The target is a rhodanese-like domain from Bacillota.

Target sequence: MEISIDDFMKLVNPNIIDVRIPQKYNDNHIPGAININANSLLNSPEKYLNPSLTYYIYCQKGTSSKTLAQVLRVKGYQVFNIIGGYEAWILNS

Starting binder sequence: SPEEQVREAESKVINTQDAMGILRSLRANILRELDILDNSEDSRRVRRLKRTYQRPLRTVERDYGDDEEDLPGDTAEFRRLRRLYGLPPQ

This is the structural model for those sequences.
Amino acid sequence: MEISIDDFMKLVNPNIIDVRIPQKYNDNHIPGAININANSLLNSPEKYLNPSLTYYIYCQKGTSSKTLAQVLRVKGYQVFNIIGGYEAWILNS
Amino acid sequence: SPEEQVREAESKVINTQDAMGILRSLRANILRELDILDNSEDSRRVRRLKRTYQRPLRTVERDYGDDEEDLPGDTAEFRRLRRLYGLPPQ
Repeated sequence: MEISIDDFMKLVNPNIIDVRIPQKYNDNHIPGAININANSLLNSPEKYLNPSLTYYIYCQKGTSSKTLAQVLRVKGYQVFNIIGGYEAWILNS
Repeated sequence: SPEEQVREAESKVINTQDAMGILRSLRANILRELDILDNSEDSRRVRRLKRTYQRPLRTVERDYGDDEEDLPGDTAEFRRLRRLYGLPPQ
């Protein structure tokens, strides 16, 4: 389950998670995104995710977050990867 | 500017280290889940979950396996960028 940057930018008030390290998040991030590291999401997803809600996750390039989204879906969560990650957002914003 | 080039090289190193961290977390979690399923009673649900984890595990091991031969701080490309932009060796 993935979403293109173009379709992502059409969403109204999406739940956005930046899985990059805090240094990158604090430098700049997609407006409205919250920062949650991959290890926390994988090991304690119930602390951060409501299985009835849809979340859009990204990393720097969208590659490792694609696999992360797949694993979170196996765990019962509705998670989309933003194709191209933060770098796609910069190029289109 | 030389300062911008150094910052870009450092950012690439940090991005590689971040990506490797995500991959290690994924691999560790997938292997733990598969171990739990291997010790569970065989059922259609358990077999389906095992199959569902196999693809992301192969992806983690294949797509980023070549990068693990040299850790991000020790990769030939990382060392080349550090030399090119005057960064200290690790």

All structures and binding effects described here are computed by a model, and none is measured in a laboratory.

What happens with P56L, which replaces a proline in the binder's second helix that rests against the target's V71? Predicted affinity is higher than for the starting design, so this mutant becomes the reference, the best design so far and the base for further edits. L56 touches both Q70 and V71 on the target, while the binder's T52 loses its steady contact with V74. Leucine probably helps by reaching farther and by suiting a helix better than proline.

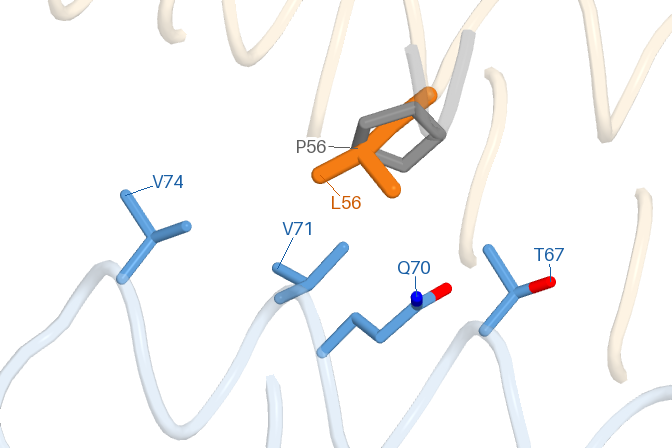
P56L near the target's T67, Q70, V71 and V74, with the old side chain gray, the new one orange and target residues blue. Dashes in these pictures mark polar contacts in a single prediction; a bond that most other predictions lack is treated as absent in the text.

In the binder's first helix, L26 nestles among the target's L42, T67, L68 and V71; how does L26F fare? It is predicted to be very damaging and is not kept. The ring trades V71 for S64, and the binder's S25 gains a hydrogen bond to the target's N39. Farther along the helix, S11 and I14 lose the target's K24, and N15 loses Q60. The bulkier side chain seems to shift the helix.

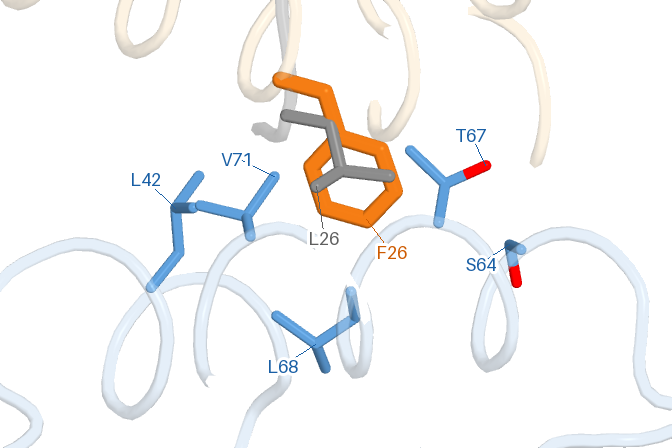
L26F among the target's L42, S64, T67, L68 and V71.

The binder's I22, also in the first helix, lies against the target's A38 and S64, so what does I22L do? Predicted affinity is much lower, and isoleucine stays. Leucine retains S64 but misses A38, and the binder's S11 no longer bonds to the target's K24. The two side chains are equal in size, so the fit likely depends on isoleucine branching close to the backbone.

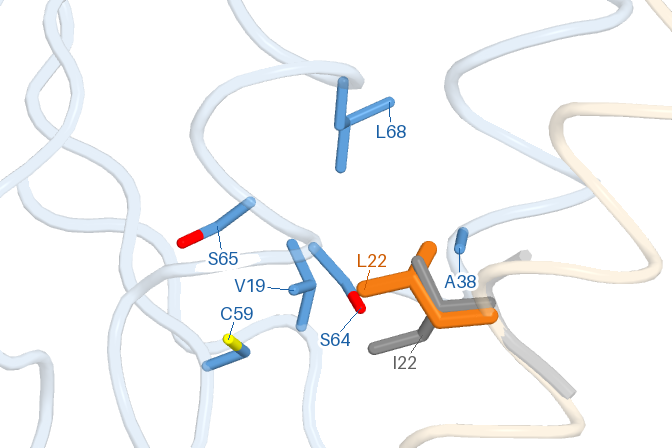
I22L with the target's V19, A38, C59, S64, S65 and L68.

What follows from D42N, in a binder loop where the aspartate has no lasting contact with the target? The edit is predicted to be tolerated, with no clear gain, so the reference is unchanged. Asparagine makes no stable contact either, which suggests that this charge matters little to the interface.

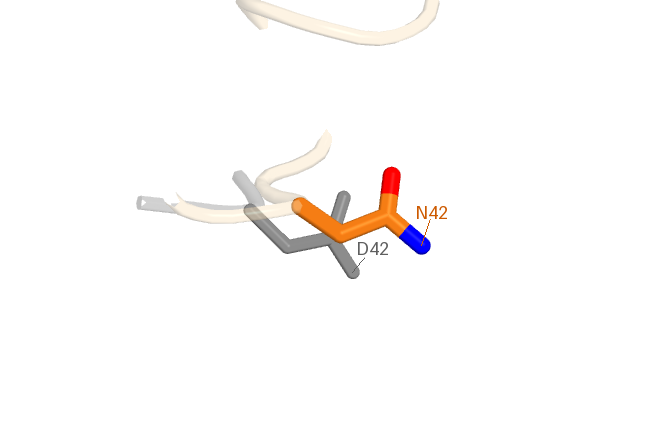
D42N, with no target residue near enough to draw.

How does A28V turn out, at an alanine in the binder's first helix that does not steadily touch the target? By the model, the mutant is about as likely to bind, and it is not adopted. Valine also stays off the target. The binder's N29 and R32 both lose hydrogen bonds to the target's N43, so those bonds appear dispensable.

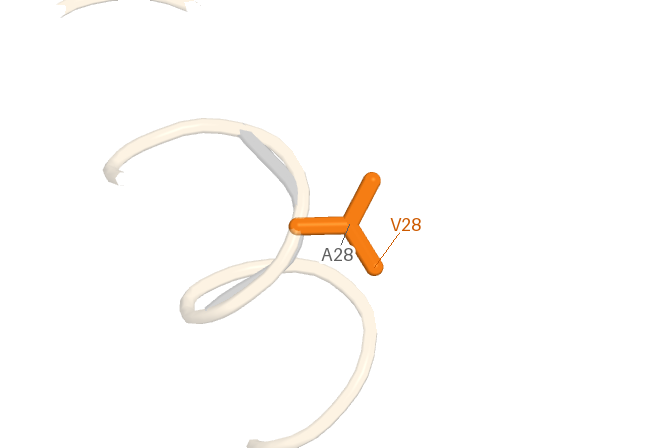
A28V, with no target residue in range.

In the reference, L23 of the binder's first helix leans on the target's S64; what is the effect of L23I? The mutant is far less likely to bind, by the model, and is discarded. It cannot be placed reliably on the target, so its contacts are unknown. Branching near the backbone may crowd this spot, even though the neighboring position prefers it.

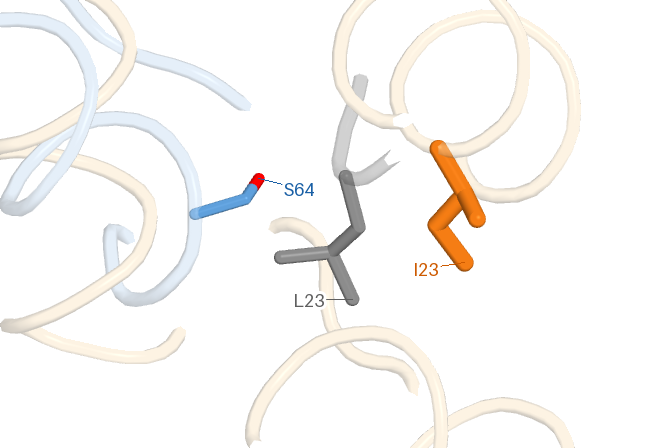
L23I overlaid on the reference pose, beside the target's S64.

What about T52I, where a threonine in the binder's second helix only grazes the target's V74? This edit is predicted to be severely damaging, and threonine remains. The model finds no convincing arrangement for the complex. Isoleucine might seem a natural partner for valine, and the faint original contact does not explain the result.

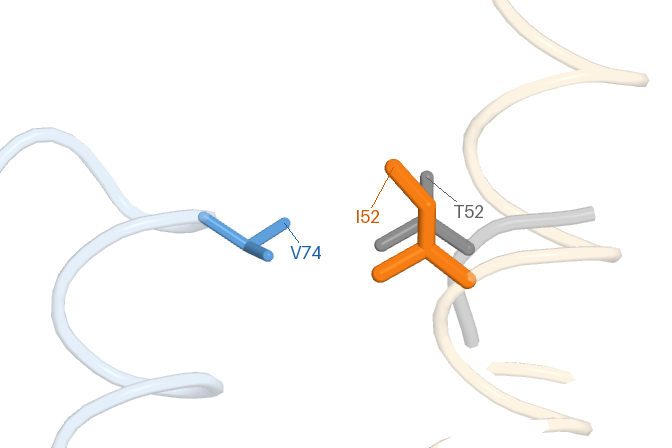
T52I overlaid on the reference pose, beside the target's V74.

E33, in the binder's first helix, forms a salt bridge with the target's K75, so where does E33Y lead? Predicted affinity ends up far lower, and the edit is dropped. The mutant's position on the target is uncertain. A neutral tyrosine cannot balance the lysine's charge, which is a plausible cause, although its bulk could also contribute.

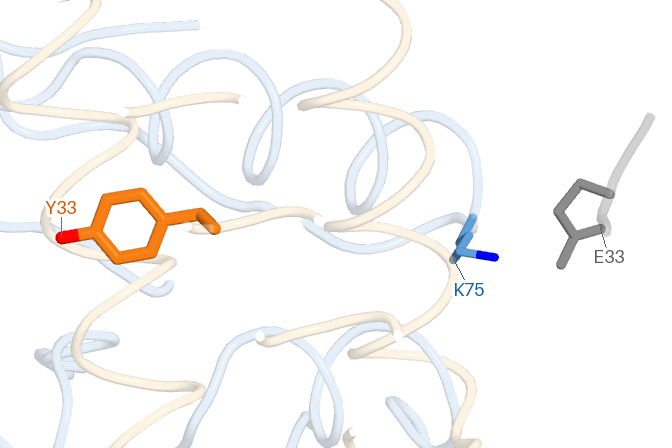
E33Y overlaid on the reference pose, beside the target's K75.

What comes of R55L, given that this arginine in the binder's second helix has no persistent partner on the target? By the model, binding becomes much less likely, so arginine is retained. No dependable binding arrangement emerges. Interface contacts offer no explanation; the arginine may instead support the binder's own fold or charge balance.

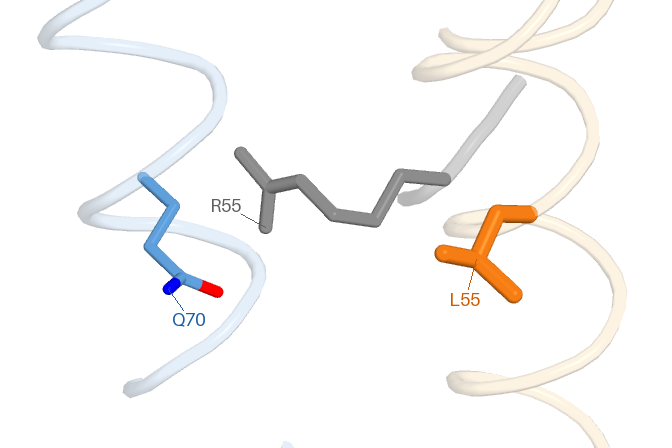
R55L overlaid on the reference pose, near the target's Q70.

A19 in the binder's first helix just brushes the target's S64; how does A19V compare? The predicted damage is large, and the reference stands. The model cannot settle how this mutant sits on the target. The position lies between the interface residues N15 and I22 of the binder, and may have little room beyond a methyl group.

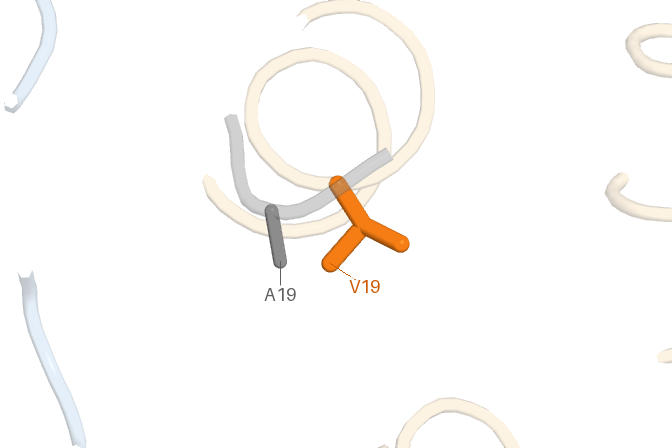
A19V overlaid on the reference pose, with no target residue near enough to draw.

What does D70R do, reversing a charge in the binder's second helix that has no regular contact with the target? The edit is predicted to be advantageous, and this mutant, which also carries P56L, becomes the reference. Arginine forms no lasting target contact either, and the binder's N29 loses its hydrogen bond to the target's N43. These contacts do not account for the gain, which might come from charge interactions within the binder.

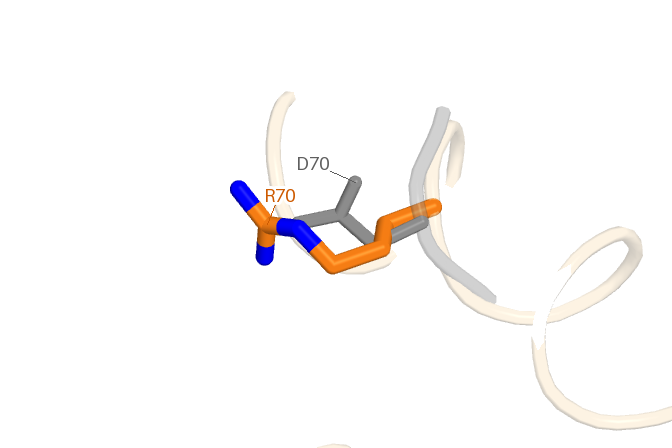
D70R, with no target residue in range.

The binder's L56 now rests mainly on the target's Q70; what changes with L56I? Predicted affinity is essentially the same, so leucine stays. Isoleucine touches the target's V71 instead, and the binder's N29 regains its bond to N43. This site seems to accept either branched, nonpolar shape.

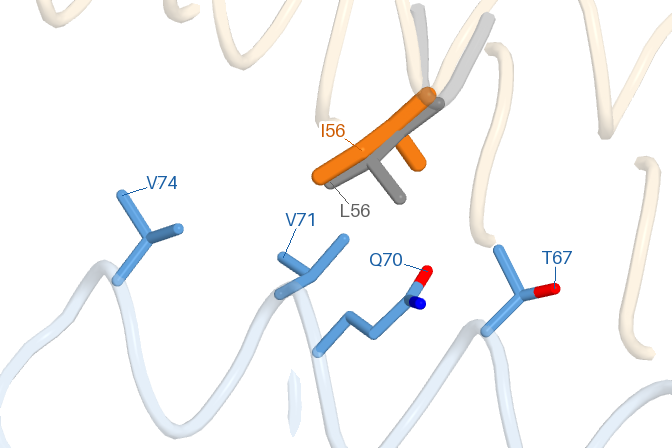
L56I near the target's T67, Q70, V71 and V74.

How does L26Y behave, replacing the binder leucine that sits against the target's L42, T67, L68 and V71? The mutant is much less likely to bind, by the model, and is set aside. Tyrosine swaps V71 for S64 and hydrogen-bonds to the S64 backbone, while the binder's S25 bonds to the target's N39. As with phenylalanine, S11 and I14 lose the target's K24, and N15 loses Q60. An aromatic ring probably displaces the helix, and the added hydrogen bonds do not compensate.

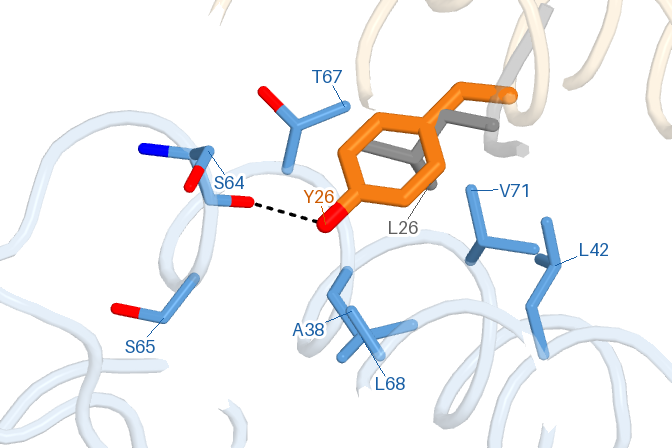
L26Y among the target's A38, L42, S64, S65, T67, L68 and V71.

S25 in the binder's first helix lies against the target's N39, so what is the result of S25Q? The model rates it as tolerated but no improvement, and it is not carried forward. Glutamine still touches N39, while the binder's N29 loses its hydrogen bond to the backbone of the target's L42. There appears to be space for a longer polar side chain.

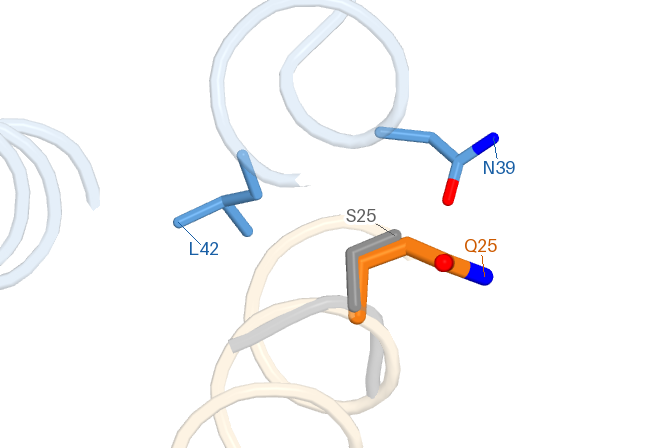
S25Q beside the target's N39 and L42.

What happens when A19I replaces the binder alanine that skims the target's S64? Predicted affinity is far lower, and alanine is kept. As with valine, no trustworthy placement is found. Both results fit a position that cannot take a larger, branched side chain.

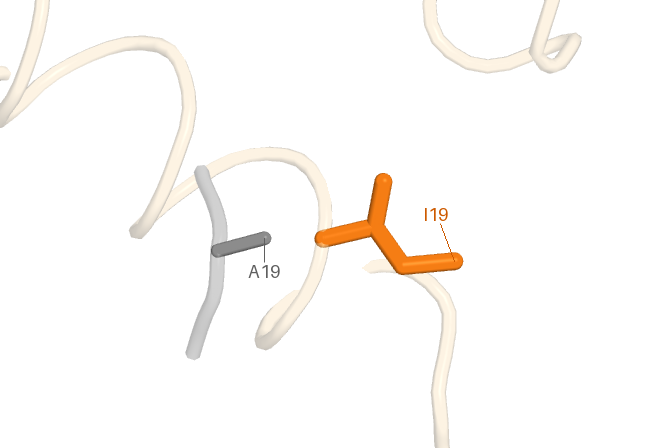
A19I overlaid on the reference pose, with no target residue in range.

S11, early in the binder's first helix, hydrogen-bonds to the target's K24; how does S11G fare? It is predicted to be highly damaging and is not retained. The model gives no reliable picture of the complex. Glycine removes the hydroxyl group and also tends to loosen helices, and either could be responsible.

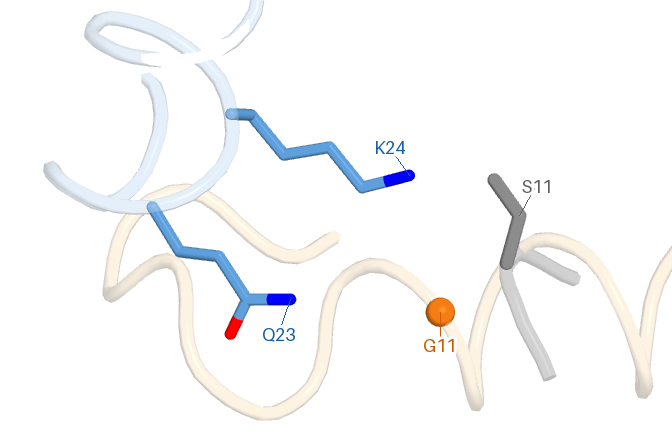
S11G overlaid on the reference pose, near the target's Q23 and K24.

The best design overall carries P56L and D70R. Its predicted affinity is much higher than that of the starting design, and its interface is modelled with confidence.

Final binder sequence: SPEEQVREAESKVINTQDAMGILRSLRANILRELDILDNSEDSRRVRRLKRTYQRLLRTVERDYGDDEERLPGDTAEFRRLRRLYGLPPQ

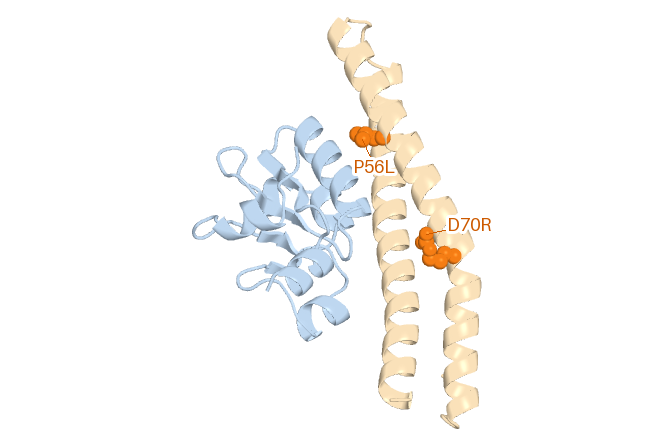
The whole final complex, with the target pale blue, the binder pale orange and the side chains changed by P56L and D70R as orange spheres.

For this target, the predictions favor a long helix with closely fitted nonpolar side chains in its middle. The binder's I22 meets the target's A38 and S64, L23 meets S64, L26 fills the patch formed by L42, T67, L68 and V71, and I30 covers V71. Polar groups flank this center. At one end, S11 and N15 bond to the target's K24, with I14 alongside and D18 against R20 and I21. At the other, N29 and acidic E33 engage the target's K75. The second helix adds Y53 on the target's V74 and leucine or isoleucine at position 56, near Q70 and V71. Away from the interface, arginine is favored over aspartate at binder position 70.

The predictions weigh against aromatic rings at binder position 26, exchanging leucine and isoleucine at 22 or 23, and larger branched residues at 19. They also disfavor S11G and E33Y, which remove polar links, and the nonpolar edits T52I and R55L. Binder positions 25, 28 and 42 accept the edits tried there without predicted benefit.